Client: Which surface does this nanobody cover on the Gnk2-homologous domain-containing protein from Arabis nemorensis?

The target sequence is: MIDYENTFSMQNPNNVSEDTKSFNKKAMDFLHKLVLKALIPDGIYVVDYAAGEERLGENKLYAMVQCAKITGKCKACLESAIKELSKCCGGKQGARVVLGISCNLRYELYPFLSK

The starting nanobody is: EVQLQASGGGLVQAGGSLRLSCAASGSDSRYNVRAWYRQSPGKERELVAKSDGNLYSYADSVKGRFTISNDAAKNTVDLQMNSLKPEDTAVYYCNAFRLDGRRGFTRGDSVWGQGTQVTVSS

This is the structural model for those sequences.
């Protein structure tokens, strides 16, 4: 069950300096790649999770996707979160979309994950 | 467990400013998304501002006028409200939402504070 009732998004107040359409496509493509990576079976963890970084011109994009396996529809949940991201947060230097306890994703132009 | 206490409401003239504060006690750093909501009579509760310290969300009606921020000296999450309008009159509530780590389960639950009344006279 996807939990749509406790949804929200947040964004970096700053816009990217590059072409917004090009940036958004690259960011979305990278997030879709992370969704596929997160769904690869990884043992006994209770979440589907992937994180990574990708160079976008002079900037580096850092991102994560996360979904509770009990959701049972993690690909659909994360794809819905990416759709919401395109509605709320295009051209921003960072954003996060949270679909309650089901799934969430985040990207930034700086490292925000502990190693 | 976290308990929230909102303060700073009051009566102010249109064009004026107020600063609301939300103190948290019971110390749980996993309640890392903080927010202010408001509710006017006869209306549903609406988001005013939300932030985790790095990312932000503001209602369109308050963008450029309101700012959510941490006040480390007072250990509060504040809402600075400038250029106030009569339509900002409402009970303001603070909220904290819990987002847990990477490969552990993300536990999304929230805690609400009691409201504080803001009244903006024309």
């Amino acid at each position: 069950m996807i939990d749509y009732e406790n949804t929200f998004s947040m964004q970096n107040p700053n816009n990217v300096s590059e072409d917004t359409k090009s940036f958004n496509k690259k960011a979305m493509d990278f997030l879709h790649k992370l969704v596929l990576k997160a769904l690869i079976p990884d043992g006994i963890y209770v979440v589907d999770y992937a994180a990574g970084e990708e160079r976008l011109g002079e900037n580096k994009l850092y991102a994560m996707v996360q979904c509770a396996k009990i959701t049972g529809k993690c690909k659909a949940c994360l794809e819905s979160a990416i759709k919401e991201l395109s509605k709320c947060c295009g051209g921003k230097q960072g954003a996060r979309v949270v679909l309650g306890i089901s799934c969430n994703l985040r990207y930034e132009l700086y490292p925000f994950l502990s190693k | 467990e976290v308990q929230l206490q909102a303060s700073g409401g009051g009566l102010v003239q249109a064009g004026g400013s107020l600063r609301l504060s939300c103190a948290a006690s019971g110390s749980d750093s996993r309640y890392n998304v903080r927010a202010w909501y408001r509710q006017s009579p006869g209306k549903e509760r609406e988001l005013v501002a939300k932030s985790d310290g790095n990312l932000y969300s503001y209602a369109d009606s308050v963008k450029g006028r309101f700012t959510i921020s941490n006040d480390a000296a007072k250990n509060t999450v504040d809402l600075q409200m400038n250029s106030l309008k009569p339509e900002d009159t409402a009970v303001y509530y603070c909220n904290a939402f819990r987002l847990d780590g990477r490969r552990g389960f993300t536990r999304g639950d929230s805690v609400w504070g009691q409201g504080t009344q803001v009244t903006v006279s024309s």

Consultant: Mostly a face of beta strands. The binder's CDR1 and CDR2 loops lie around target F8 and M10, while CDR3 reaches across target V98, Q66 and Y49. All structures and binding changes here are computed, not measured. Numbering is sequential along each chain, with no antibody scheme.

Client: What do D52E in CDR2 and F97Y in CDR3 do?

Consultant: Predicted affinity rises, making this mutant the working design. E52 keeps aspartate's contact with target M10 and salt bridge to R106, and adds a bridge to R96, probably through its longer reach. Y97 trades packing against target F8 and V98 for a hydrogen bond to N6. Either substitution could be responsible.

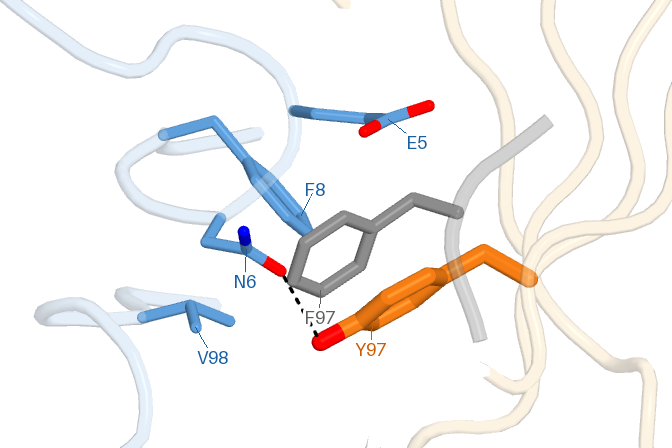
F97Y is shown near target N6, F8 and V98, with the old side chain gray, the new one orange and target residues blue. Dashes in these pictures mark polar contacts in a single prediction; the discussion ignores those that don't recur across predictions.

Client: What about Y56I and A57 in place of serine (S57A) in CDR2, with R98G and D100I in CDR3?

Consultant: They raise predicted affinity, and all four are carried forward. D100 had no steady contact, but in a shifted pose I100 rests against target Q66, C67 and I101, its backbone hydrogen-bonding to Q66. A nonpolar side chain may suit that patch, though its effect is not isolated. Binder position 56 keeps its backbone bond to target Q11 but leaves P13, and A57 stays on target M10 without serine's bond to S9. Binder position 98 remains unengaged.

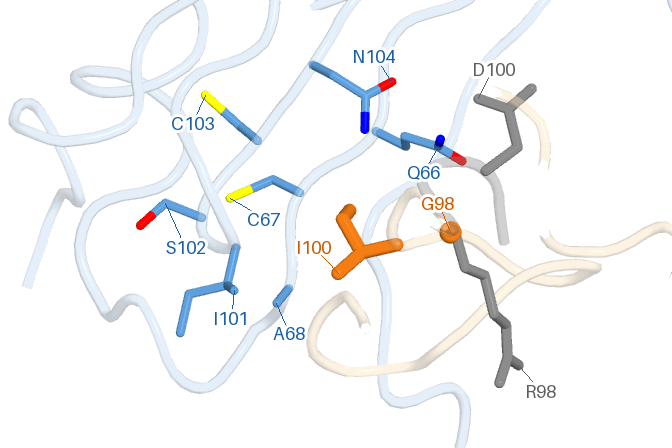
D100I and R98G are shown with target Q66, C67 and I101, the old binder laid onto the new pose.

Client: And N54G with I56L, both in CDR2?

Consultant: Predicted affinity falls sharply. Position 54 only grazes the target either way, and L56 keeps the backbone bond to target Q11. Binder R102 loses contact with target Y45, but the contacts hardly explain so large a fall.

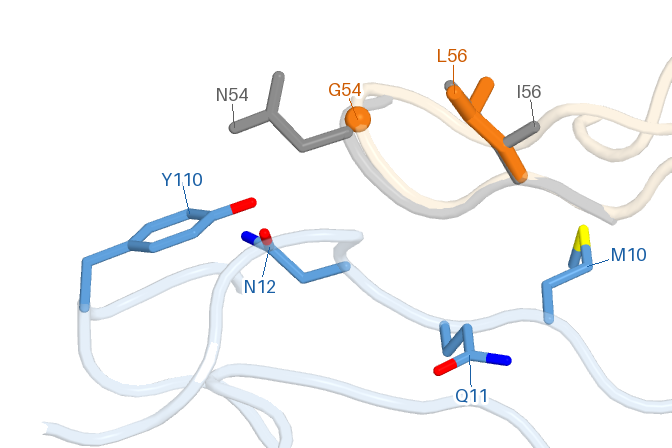
N54G and I56L appear beside target M10, Q11, N12 and Y110.

Client: How do L55F and A57Q fare in that loop?

Consultant: They bring a large fall in predicted affinity. L55 was nestled among target M10, Q11, N12, G94, A95, R96 and R106, with binder A57 also on M10. The mutant has no reliable pose, so crowding by the larger side chains is only an inference.

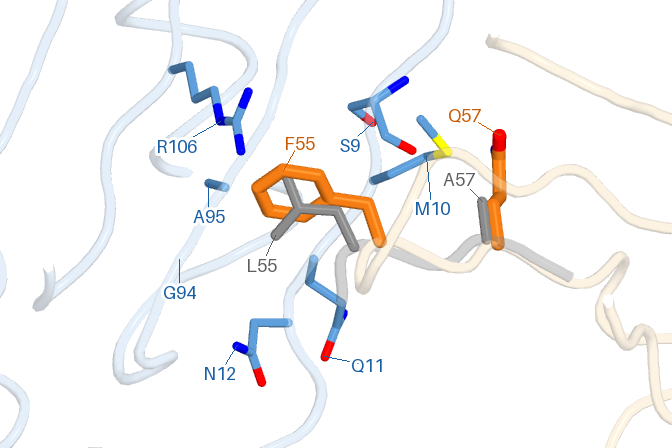
L55F and A57Q are drawn with target M10, Q11, G94 and R106.

Client: What happens with R103F and D109E in CDR3?

Consultant: Predicted affinity rises, and this becomes the working design. R103 was hydrogen-bonded to the backbone of target S114 and K115, whereas F103 has no steady partner, nor does position 109 before or after. Binder R102, however, gains hydrogen bonds to target Q66 and the V47 backbone, so the benefit may be indirect.

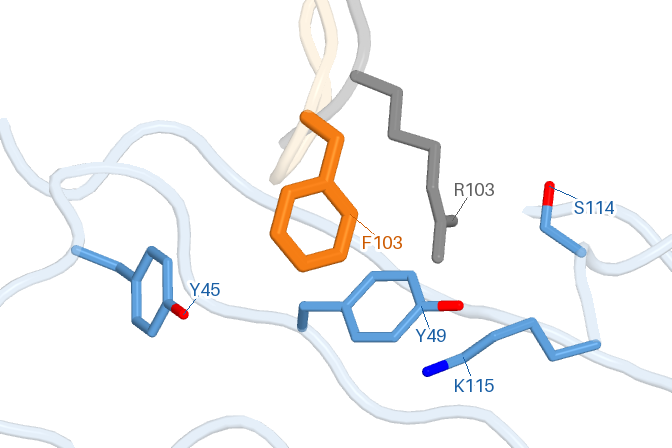
R103F is shown with target Y45, Y49, S114 and K115.

Client: Suppose L55Y in CDR2 is paired with L99R in CDR3?

Consultant: Predicted affinity falls steeply, and no dependable pose emerges. L55 filled its niche by target G94 and A95, and L99 lay against target R96 and V98. Tyrosine may be too bulky, and arginine may be repelled by target R96.

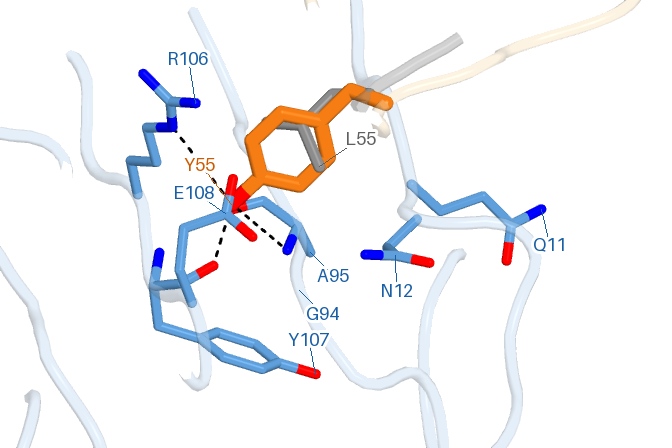
L55Y appears among target N12, G94, A95 and R106.

Client: What of L55K and I56P in CDR2?

Consultant: Again predicted affinity falls far, with the binder's placement uncertain. Lysine would put a charge where leucine packed near target R96 and R106. Proline lacks an amide hydrogen, which could disrupt the backbone pairing of I56 with target Q11.

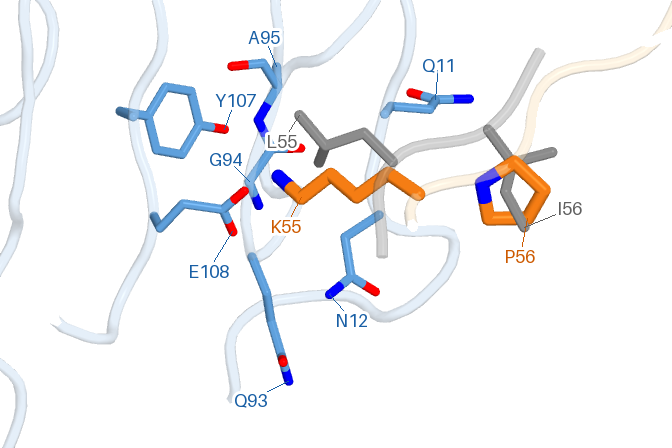
L55K and I56P are laid onto the earlier pose near target Q11, N12 and G94.

Client: And L55F alongside L99P?

Consultant: This mutant falls well below the working design in predicted affinity. It cannot be placed confidently, but it replaces two leucines that both touched target R96. Phenylalanine may fit poorly, or proline may bend CDR3.

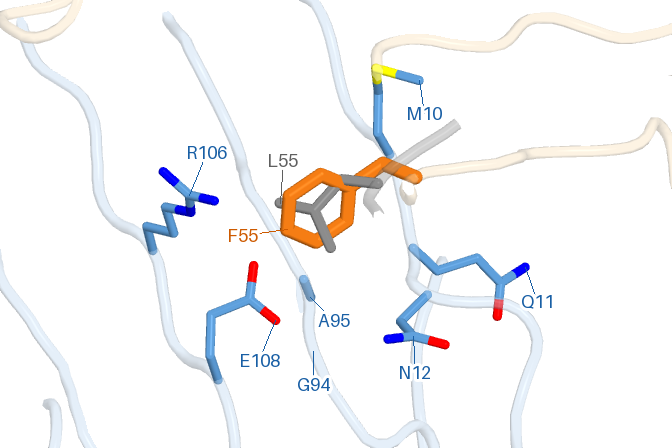
L55F is drawn beside target M10, N12, A95 and R106.

Client: How about K50L in CDR2 with R102L in CDR3?

Consultant: There is a steep fall in predicted affinity. L50 still touches target F8 and M10, as lysine did, but the pose shifts and binder V33 leaves both. R102 had a salt bridge to target D42, packing against Y45 and Y49, and hydrogen bonds to V47 and Q66. Leucine retains only Y49, plausibly a costly loss.

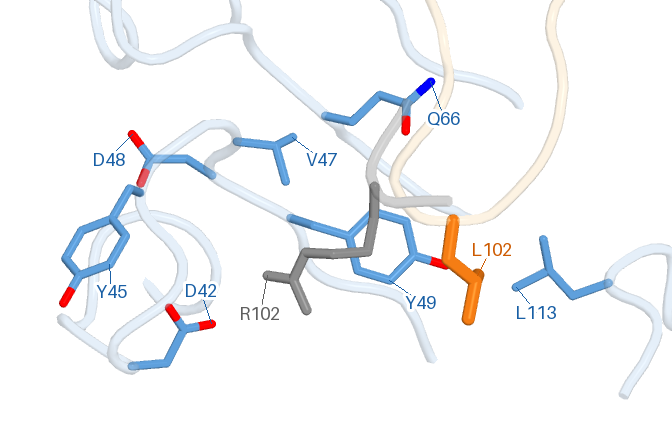
R102L is shown with target D42, Y45, V47 and Y49.

Client: What follows from the adjacent substitutions G101R and R102A?

Consultant: Predicted affinity falls heavily. R101 lies against target Q66, which glycine only brushed, but A102 holds none of arginine's contacts. The pose shifts, and binder I100 loses Q66. An arginine next door apparently cannot stand in for R102.

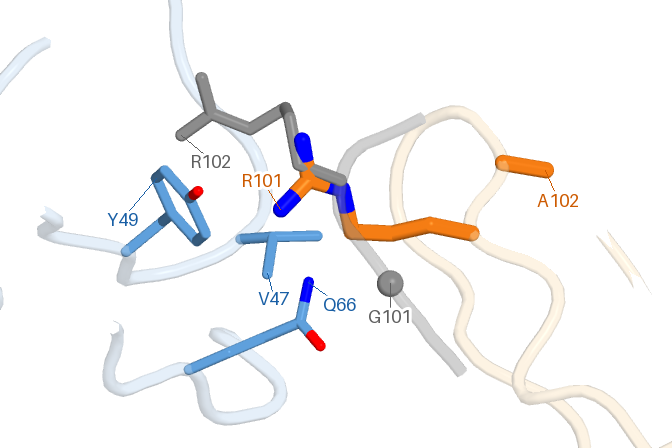
G101R and R102A appear with target V47, Y49 and Q66, the old binder laid onto the new pose.

Client: What if N54G and I56Y in CDR2 join Y97L and I100D in CDR3?

Consultant: The result is a large fall in predicted affinity. G54 remains peripheral, Y56 gains target P13, and L97 gains target F8. But D100 merely skims target Q66, giving up isoleucine's packing and backbone bonds, and binder R102 loses its salt bridge. Those losses probably outweigh the gains.

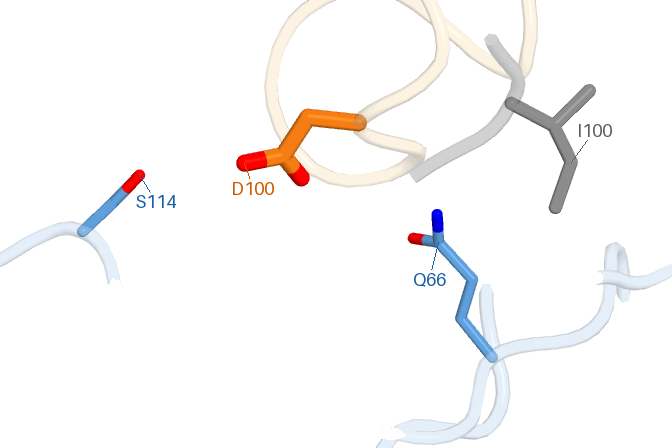
I100D is shown with target Q66 and S114, the old binder laid onto the new pose.

Client: And E52Y in CDR2 with R102K in CDR3?

Consultant: Predicted affinity drops sharply, leaving no trustworthy pose. Tyrosine cannot form glutamate's salt bridges to target R96 and R106. Lysine stays positive but lacks arginine's flat, hydrogen-bonding head, which may matter beside target D42 and Y49.

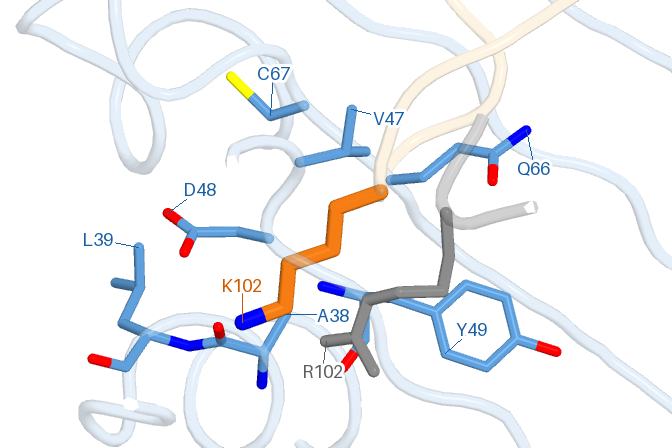
R102K is laid onto the earlier pose near target V47, Y49 and Q66.

Client: What do E52L, I56Y, Y97F and R102N do across those loops?

Consultant: Together they send predicted affinity far down, and the pose is unresolved. Y56 and F97 restore starting residues, while L52 and N102 remove the charges that paired with target R96, R106 and D42. Losing those pairings is a plausible cause.

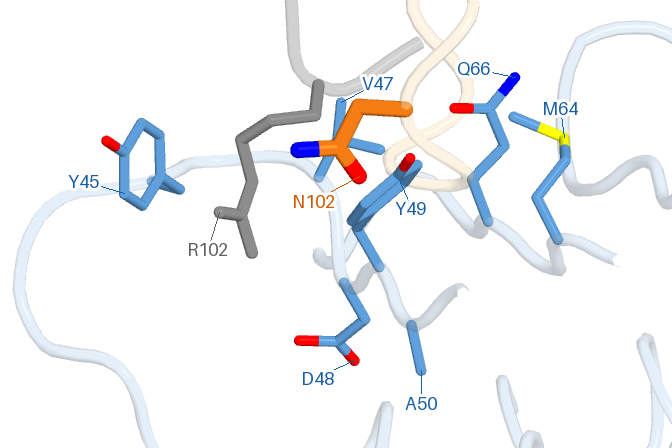
R102N is laid onto the earlier pose beside target Y45, V47, Y49 and Q66.

Client: How does N54Y in CDR2 fare with I100Q, R102D and F103V in CDR3?

Consultant: Predicted affinity falls a long way. In a shifted pose, Y54 settles against target Y110 and position 103 stays unengaged, but Q100 only grazes target Q66. D102 loses all of arginine's contacts, perhaps repelled by target D42.

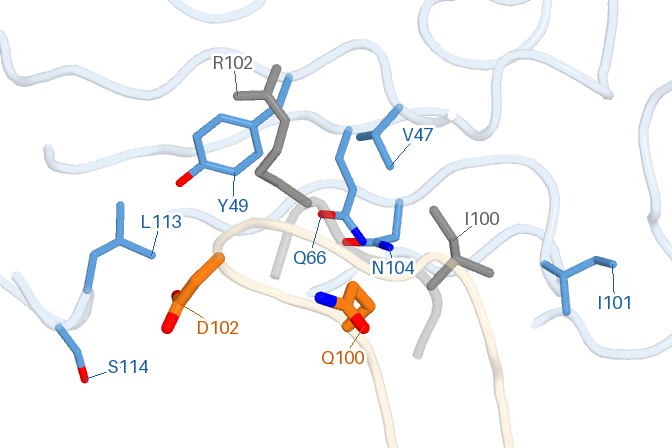
I100Q and R102D are drawn with target V47, Y49, Q66 and I101.

Client: What about L99W and R102Y in CDR3?

Consultant: A sharp fall in predicted affinity follows. W99 exchanges leucine's contacts with target R96 and V98 for a broad patch including target Q66, C67 and I101. The pose shifts, binder I100 loses Q66 and C67, and Y102 finds no steady partner. Tryptophan may be displacing its neighbour.

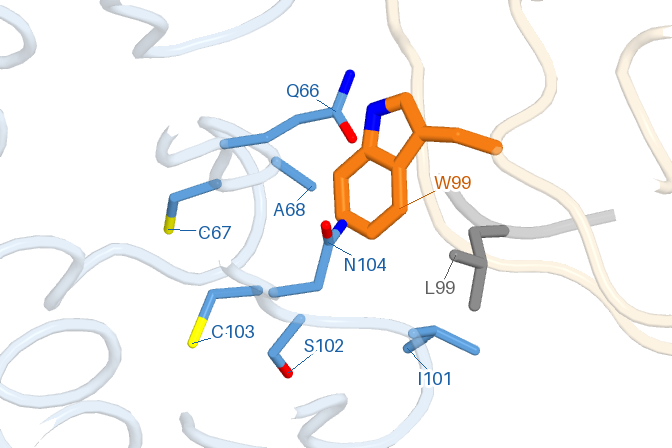
L99W appears with target Q66, C67, I101 and N104.

Client: And A57P in CDR2 with G101S in CDR3?

Consultant: Predicted affinity falls greatly, with no convincing pose. A57 rested on target M10, while G101 only brushed target V47 and Q66. Both substitutions restrict the backbone, so altered loop shape is a possible cause.

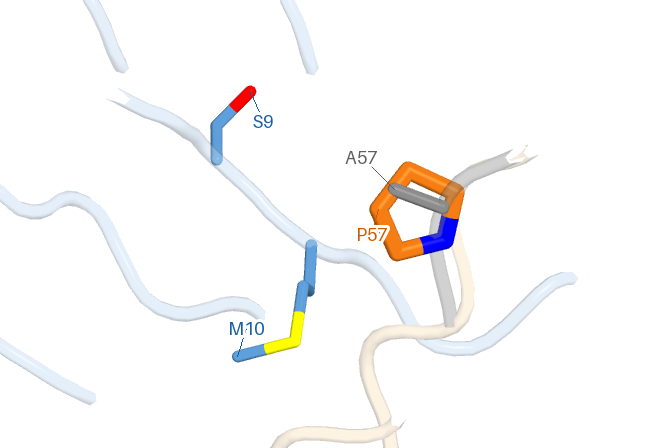
A57P is laid onto the earlier pose beside target S9 and M10.

Client: Which design comes out best overall?

Consultant: The one carrying D52E, Y56I, S57A, F97Y, R98G, D100I, R103F and D109E. Its predicted affinity is far above the starting nanobody's, and its interface is modelled with confidence.

Its sequence is: EVQLQASGGGLVQAGGSLRLSCAASGSDSRYNVRAWYRQSPGKERELVAKSEGNLIAYADSVKGRFTISNDAAKNTVDLQMNSLKPEDTAVYYCNAYGLIGRFGFTRGESVWGQGTQVTVSS

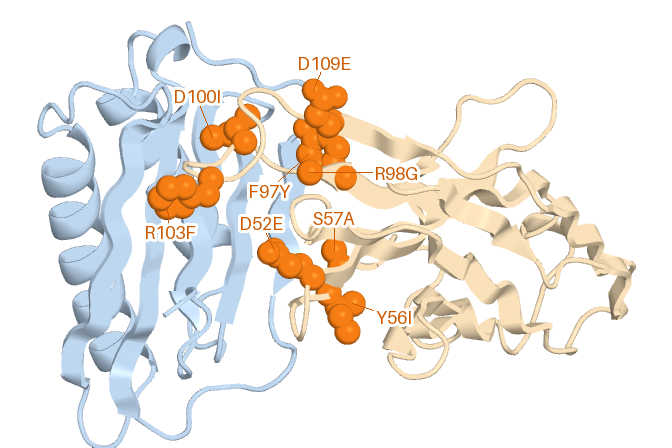
The whole final complex shows the target in pale blue and the binder in pale orange, with side chains that differ from the start as orange spheres.

Client: So what does this target want from a binder?

Consultant: Substitutions always came in groups, so individual preferences are inferred. In CDR2, the predictions favor glutamate at 52 to reach target R96 and R106, leucine at 55 in the niche by target G94 and A95, and a backbone at 56 that pairs with target Q11. Binder V33 and K50 cover target F8 and M10, with a small alanine at 57 also on M10.

In CDR3, they favor leucine at 99 against target R96 and V98, isoleucine at 100 against target Q66, C67 and I101, and arginine at 102 to engage target D42, Y45 and Y49. They disfavor combinations that replace binder R102, remove the charge at 52, put aromatic or charged residues at 55, make 100 polar, or introduce proline at 56, 57 or 99.